The starting design was a 65-residue minibinder whose two helices lay against a largely helical stretch of the bacterial protein GrpE. Every statement about binding here was inferred from computed structures, and nothing was measured.

Target sequence: MKKENDKELKNKLKEAEKQRDEYLEGWKRAKADFINYKKEEGERLANVVTSAEGAVIEDMIRVLDSLNLGLVSCREETPEKKGMELIRTQLEDALKKYGVEKIQIEVGEEFDPNTQECLEVLESKKPKGTIIEEVEAGYTMHKKVVRPAKVKVAK

Starting binder sequence: MKKEIRSKIIKQLISIIGLAIGIIEELREIKKSGRNPEEAMKKLKSLKKRLRKELKELEKEKKKL

The predicted pose of the binder on its target:
């Protein structure tokens, strides 16, 4: 009588411990799933933010293009020209802070197809294959070419 | 008359640069915190819409030159 009651209590305890362990396993899995979900959402957010940043920077490069073209057509030193030059400097400084840099072009240096695009080849007194003129600025972002500089090259 | 158009373009450029800087700084705050607060995302959507509108207005003013 008493031995059978002790055995039955041991079996009920074993069942209760098994159920506890099953609930604990389920809780651990749910916790791990939630942690993984939070990690994946953080990565997704970072990718969206980086893409949006890039799009705004590309828009600012286009504004800088318009500004440069407008300044080339201004021959007189007017307050409006000086205002546009100041804005250009401010925009270039802001872009540099965000990892965007102008590709440096020196007239008389050799054409570099990695960072430059040859728009036109012209007769010149300069050595063959050297840069005559910068037509359009090029830019890198974090040292990756976003847009090559457009140049004219000596024939 | 071209003087007035250029003055308007300068004002538009200042506004556009300020908007762009504001958008980038807000994006970097979101990235830094690792959070996506509802208010910040609403603000970004509004700022992006304003930037797009002002870029279009700048192109219209440029054509007058």
């Amino acid at each position: 009588m008493k031995k059978e009651n002790d055995k039955e209590l041991k079996n009920k305890l074993k069942e209760a411990e098994k159920q506890r362990d099953e609930y604990l396993e389920g809780w651990k899995r749910a916790k791990a799933d939630f942690i993984n979900y939070k990690k994946e959402e953080g990565e997704r957010l970072a990718n969206v933010v980086t893409s949006a940043e890039g799009a705004v920077i590309e828009d600012m490069i286009r504004v800088l293009d318009s500004l440069n073209l407008g300044l080339v057509s201004c021959r007189e030193e007017t307050p409006e020209k000086k205002g546009m030059e100041l804005i250009r400097t401010q925009l270039e400084d802001a872009l540099k802070k965000y990892g965007v840099e102008k590709i440096q072009i020196e007239v008389g240096e050799e054409f570099d197809p990695n960072t430059q695009e040859c728009l036109e080849v012209l007769e010149s007194k300069k050595p063959k294959g050297t840069i005559i003129e910068e037509v359009e600025a090029g830019y890198t972002m974090h040292k990756k070419v976003v847009r090559p500089a457009k140049v004219k090259v000596a024939k | 008359m071209k003087k007035e158009i250029r003055s308007k373009i300068i004002k538009q450029l200042i506004s556009i640069i300020g908007l762009a800087i504001g958008i980038i700084e807000e994006l970097r705050e979101i990235k830094k915190s690792g959070r996506n607060p509802e208010e910040a995302m609403k603000k970004l959507k509004s700022l992006k819409k304003r930037l797009r509108k002002e870029l279009k207005e700048l192109e219209k003013e440029k054509k007058k030159l």

The binder's first helix made most of the contacts. Ile10, Leu13, Ile14 and Ile17 gathered around the target's Met84, Leu67, Ile87 and Leu91, while Ala20, Ile24 and Leu27 followed its Met60, Val56 and Val49. Arg28 formed a salt bridge with target Glu53, and the second helix reached target Val56, Asp59 and Ser66. Each mutant was compared with the parent sequence, meaning the best design up to that point.

The L13A/I24T/L27F mutant was predicted to bind far less strongly than the parent sequence. Leu13 had rested on target Leu67 and Ile87, Ile24 on Val56 and Tyr98, and Leu27 on Val49, Ala52 and Glu53. No reliable binding arrangement emerged for the mutant. Shrinking two hydrophobic side chains while enlarging a third may have spoiled the fit, but no single replacement could be blamed.

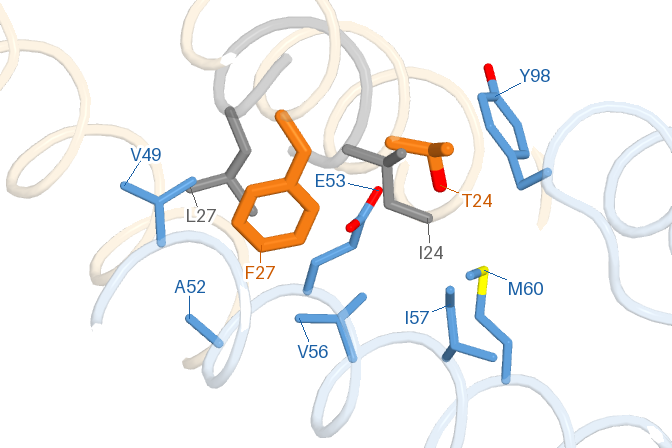
L27F and I24T near target Val49, Glu53, Val56 and Tyr98, with old side chains in gray, new ones in orange and target residues in blue. In every panel, a dashed line is a polar contact in that particular model; the text follows the consensus of the predictions, so the two can differ.

With I24A/L27A/R28Q in place, predicted binding was much weaker, and the binder could not be placed with confidence. The alanines removed most of the hydrocarbon that had covered target Val49, Ala52 and Val56, and glutamine lacked the charge with which Arg28 had paired with Glu53. Together these losses probably stripped too much from one patch.

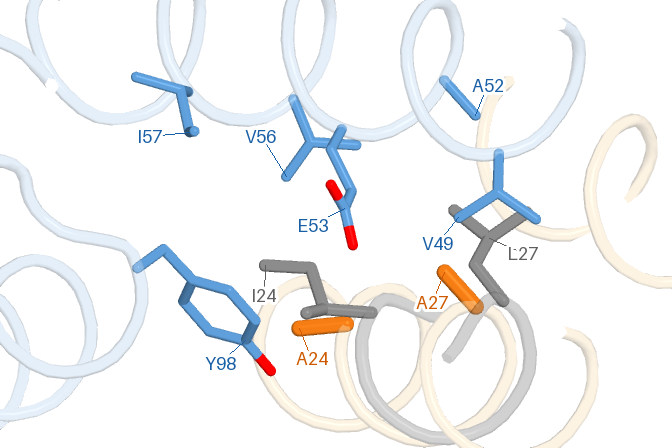
I24A and L27A beside target Val49, Ala52, Val56 and Tyr98.

A single replacement, I17R, brought a steep decline in predicted binding. Ile17 had packed against target Leu91, and the arginine mutant found no dependable position on the target. Burying a charge is costly without a partner to offset it, which suggested that this site needed a nonpolar side chain.

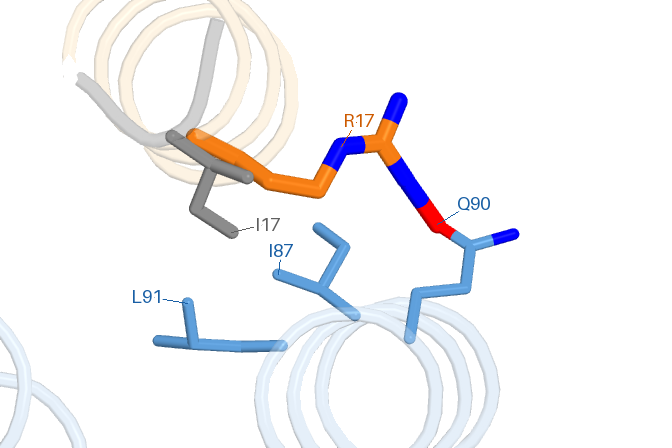
I17R beside target Ile87, Gln90 and Leu91.

When A20W was present, the binder's modelled hold loosened. Ala20 had touched only target Met60, whereas tryptophan also reached Val56, Asp59, Val63 and Leu91. However, the binder's Ile16 lost Met60. The large ring may have disturbed the seating of the helix more than its added contacts could repay.

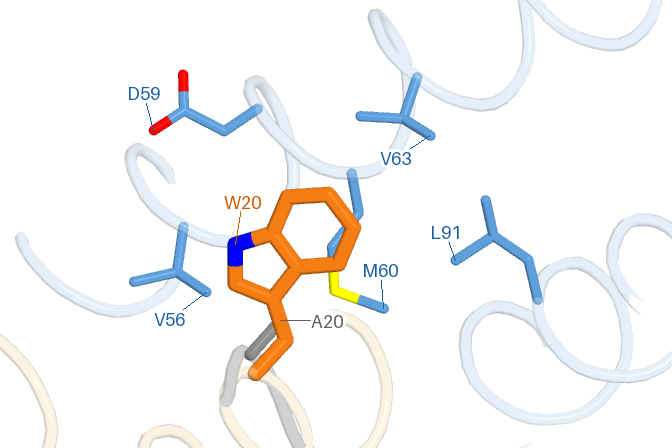
A20W among target Val56, Asp59, Met60, Val63 and Leu91.

L13A/I14A/R52H came out ahead in the prediction and became the parent sequence. Ala13 kept target Leu67 but gave up Ile87, which Ala14 only grazed. On the second helix, His52 hydrogen-bonded to target Asp59, where Arg52 had had no lasting partner. Binder Arg6 gained target Ser73 and Cys74, and Ile10 gained Gly83, although Ile16 lost Met60. The smaller side chains may have let the first helix settle differently, but their effect could not be separated from that of the histidine.

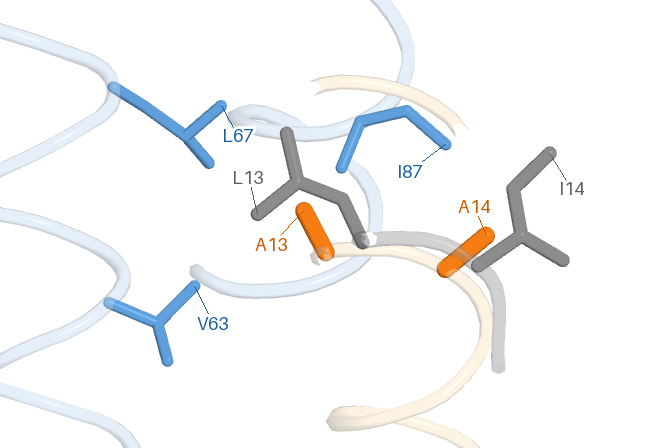
L13A and I14A near target Val63, Leu67 and Ile87.

The computed verdict on I30L/K31R was beneficial, and both replacements were carried forward. Leu30 kept the isoleucine's contact with target Leu45 and added Val49. Arg31 lay on Val49 as the lysine had, and also formed a hydrogen bond to Thr50 and a salt bridge with Glu53. Farther along, binder Ala13 and Ile17 picked up target Ile87, while Leu58 lost Ser66. Either the wider hydrophobic coverage or the polar links could have explained the gain.

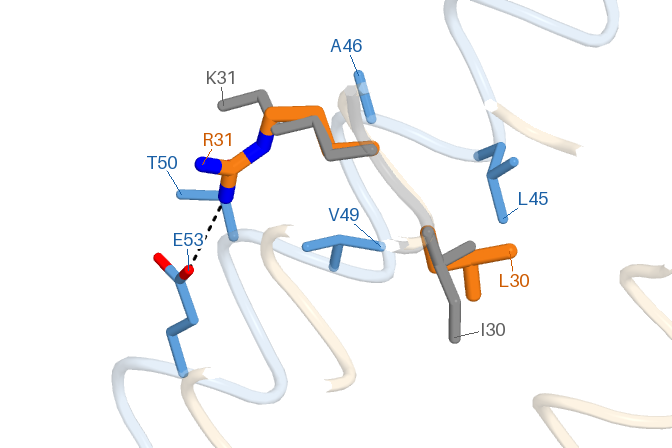
K31R and I30L against target Leu45, Val49, Thr50 and Glu53.

The A20I mutant was expected to bind much less strongly than the parent sequence. Isoleucine added target Val56 to the Met60 contact, and the second helix gained some packing, but binder Ala13 and Ile17 lost target Ile87 and Ile21 lost Ala94. As with tryptophan, a side chain larger than alanine seemed to unsettle its neighbors along the helix.

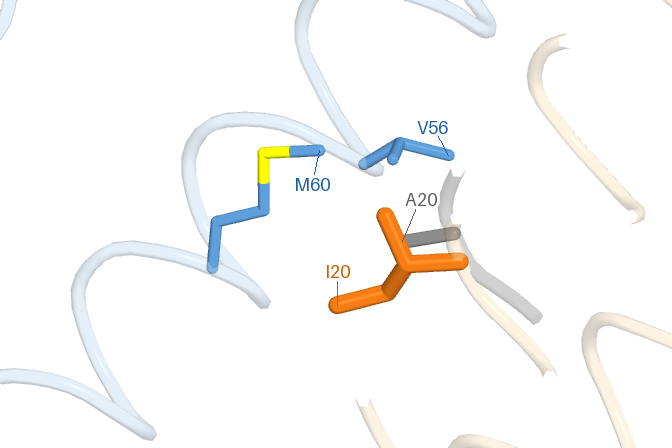
A20I beside target Val56 and Met60.

With K62V in place, predicted binding was stronger, and this mutant became the parent sequence. Valine gave up the lysine's hydrogen bond to target Ser66 but still packed against Ser66 and Leu69. Elsewhere on the second helix, Met41, Leu51 and Leu55 gained target Val48, Asp59 and Arg62, respectively, while Ile21 on the first lost Ala94. A compact nonpolar group plausibly suited Leu69 better than a flexible, charged one.

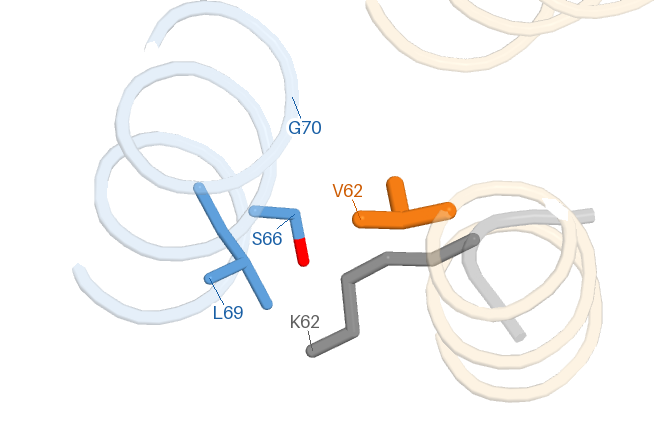
K62V near target Ser66, Leu69 and Gly70.

Introducing I21V/L65N produced no appreciable change in predicted binding, so the parent sequence was kept. Position 21 only brushed target Met60, Ala94 and Tyr98 with either side chain. At the binder's tip, Asn65 traded leucine's packing on target Gly70 for hydrogen bonds to that residue's backbone and to Ser73, while binder Arg6 lost its own bond to Ser73. These exchanges may simply have balanced.

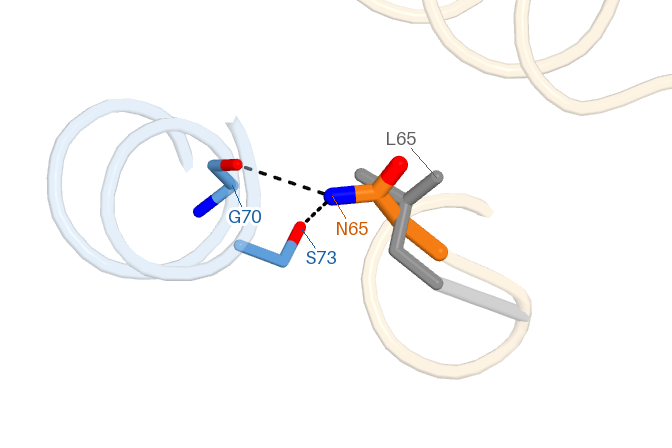
L65N beside target Gly70 and Ser73.

Given A13I/A20W/L27K, the modelled grip loosened drastically, leaving no trustworthy placement of the binder. The replacements added bulk where alanines had met target Leu67, Ile87 and Met60, and put a charge where Leu27 had covered Val49 and Ala52. Tryptophan had already been unfavorable alone, but the share of each replacement here was unresolved.

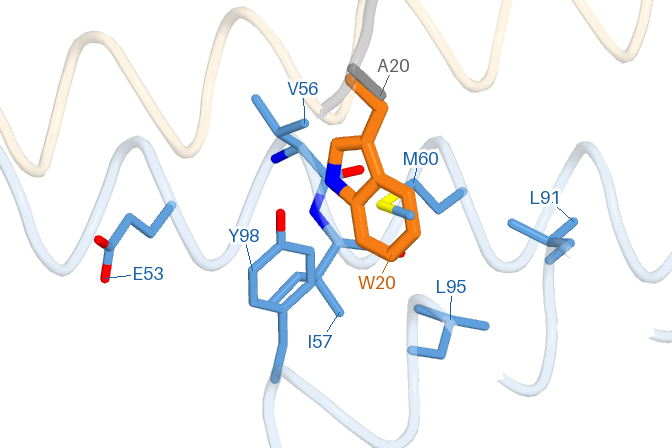
A20W, overlaid on the parent sequence's pose, among target Val56, Ile57, Met60, Leu91 and Tyr98.

I16Y/I24V/E59K fell far behind the parent sequence in the prediction. Tyr16 kept target Val63, added Met60 and Asp59, and hydrogen-bonded to the Asp59 backbone. Val24 retained Val56 and Tyr98 but exchanged Ile57 for Glu53. Reversing the charge at binder position 59 removed a salt bridge with target Arg62, and Ala13 also lost Leu67 and Ile87. Charge repulsion, crowding by tyrosine and thinner packing by valine were all possible causes.

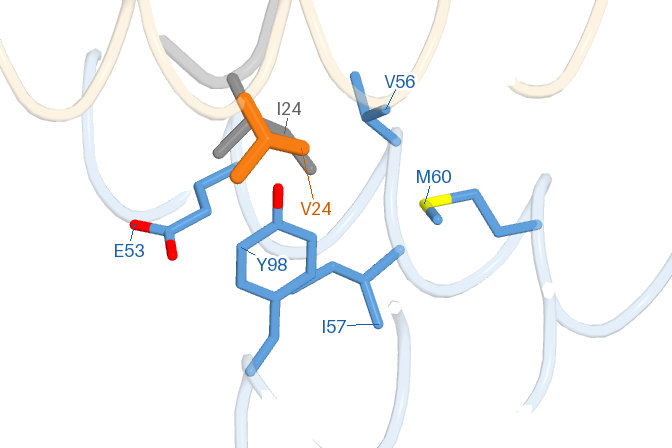
I24V among target Glu53, Val56, Ile57 and Tyr98.

P37L was judged inconsequential for predicted binding and was not retained. Pro37 had packed on target Leu45, which the leucine scarcely reached. Binder Leu30 lost target Val49, and Ala13 and Ile17 lost Ile87, so those particular contacts appeared dispensable.

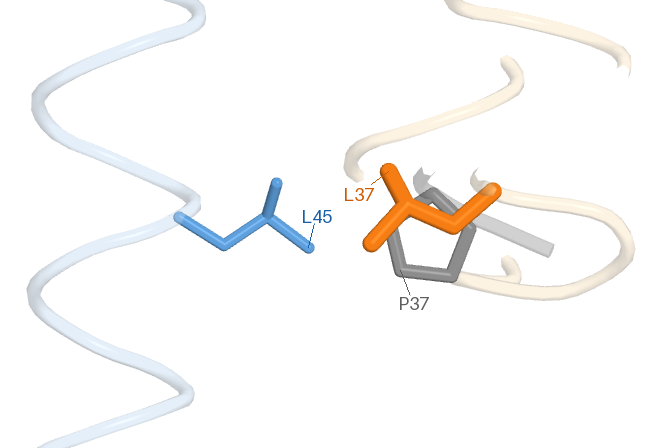
P37L next to target Leu45.

The R31K mutant was predicted to bind as strongly as the parent sequence, which kept its arginine. Lysine stayed on target Val49 but made neither the Thr50 hydrogen bond nor the Glu53 salt bridge, and binder Ala13 and Ile17 again lost Ile87. The arginine's polar links therefore seemed to add little, hinting that Leu30 had mattered more in the earlier paired gain.

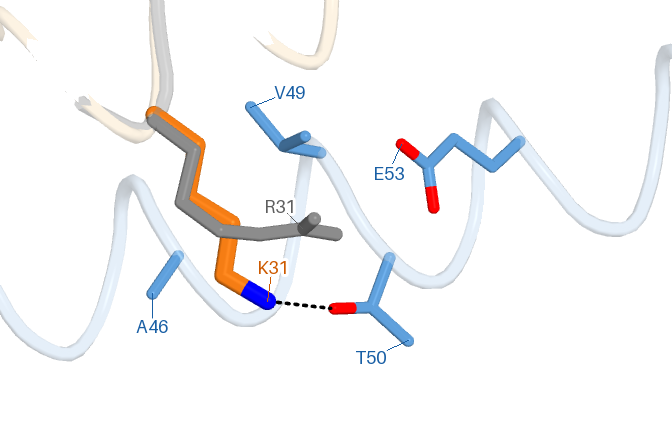
R31K near target Val49, Thr50 and Glu53.

With R6I/I24L/E54Y in place, computed binding was about the same, and the parent sequence stood. Ile6 kept target Glu80 and Met84 but lost Ser73 and Cys74. Leu24 held Val56 and Tyr98 while swapping Ile57 for Glu53, and position 54 made no persistent contact before or after. Binder Ile10 lost target Glu80, and Arg28 lost both Glu53 and Tyr98, with no evident net cost.

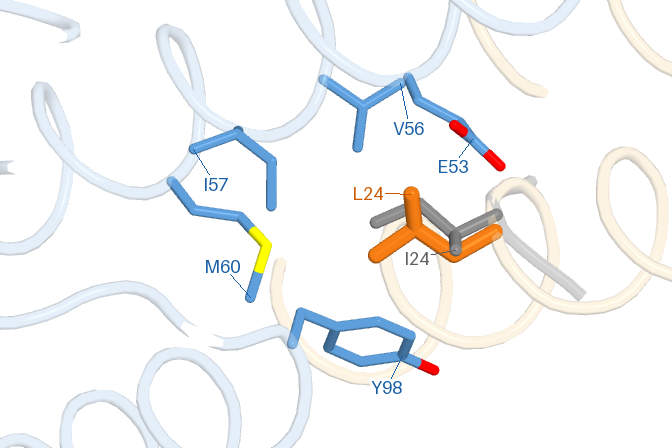
I24L among target Glu53, Val56, Ile57, Met60 and Tyr98.

The pair R6I/I24L likewise left predicted binding unchanged and was not adopted, indicating that Tyr54 had contributed little. Ile6 retained target Cys74 this time, and Leu24 packed as before. Binder Ala13 lost target Leu67, Ile10 lost Glu80, and the Arg28 salt bridge disappeared again. Leucine apparently supplied enough hydrophobic bulk at position 24.

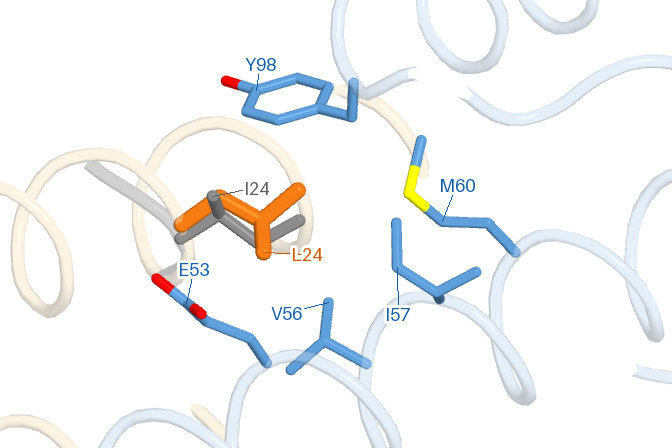
I24L beside target Val56, Ile57 and Tyr98.

With R6V alone, the modelled hold stayed as it was, and so did the parent sequence. Valine lost target Ser73 and Cys74 but still met Glu80 and Met84, while binder Ile10 lost Glu80. Together with the isoleucine mutants, this suggested that position 6 needed neither a charge nor a hydrogen bond.

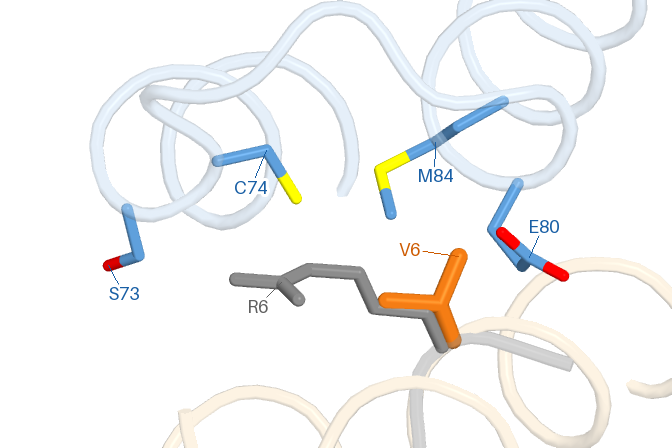
R6V near target Ser73, Cys74, Glu80 and Met84.

E25D/L27I/R28V came out behind in the prediction and was set aside. Ile27 preserved the leucine's contacts with target Val49, Ala52 and Glu53. The shorter Asp25 lost the hydrogen bond to Tyr98, and Val28 reached neither Tyr98 nor Glu53. Binder Ala13 also lost target Leu67 and Ile87, and Ile17 lost Ile87. Since the Arg28 contacts had been lost harmlessly before, the combined withdrawal from Tyr98 was a plausible cause, though it was not isolated.

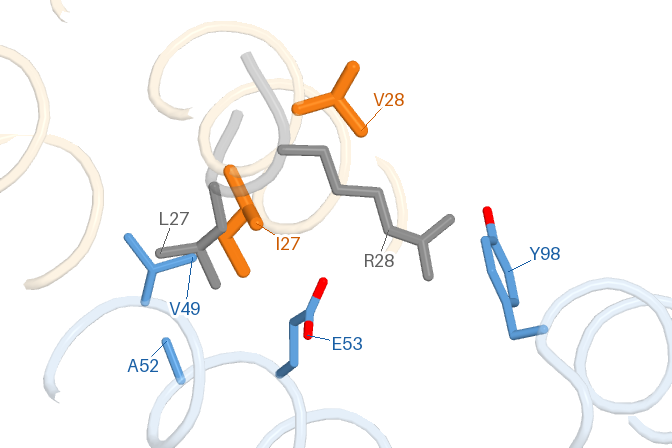
L27I and R28V near target Val49, Ala52, Glu53 and Tyr98.

The best design overall carried L13A/I14A/I30L/K31R/R52H/K62V. It had a confidently modelled interface and was predicted to bind far better than the starting design.

Final binder sequence: MKKEIRSKIIKQAASIIGLAIGIIEELRELRKSGRNPEEAMKKLKSLKKRLHKELKELEKEVKKL

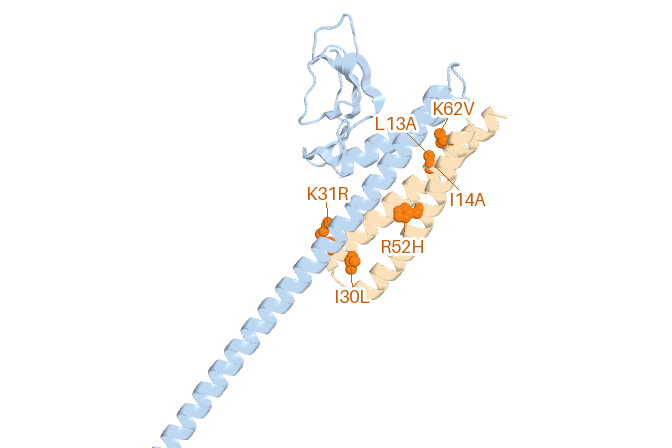
The whole final complex, with the target in pale blue, the binder in pale orange and side chains that differ from the start as orange spheres.

For this target, the predictions favored a closely fitted hydrophobic stripe along the binder's first helix. The clearest preferences were a nonpolar residue at position 17, against target Ile87 and Leu91, and a small one at 20, against Met60. Evidence from combined replacements supported isoleucine or leucine at 24 over target Val56 and Tyr98, leucine at 27 and 30 over Val49 and Leu45, and alanines at 13 and 14. On the second helix, valine at 62 was preferred to lysine beside target Leu69.

Among the polar contacts, the best design paired binder Glu25 and Arg28 with target Tyr98, His52 with Asp59, and Glu59 with Arg62, though none was tested alone. Positions 6, 21, 31, 37, 54 and 65 tolerated the replacements tried. The predictions argued against a charge at 17, added bulk at 20, and combinations that shrank 24, made 27 small, aromatic or charged, or shortened both 25 and 28. Extra contacts from one side chain did not by themselves improve predicted binding, which appeared to depend on how well the helices sat as a whole.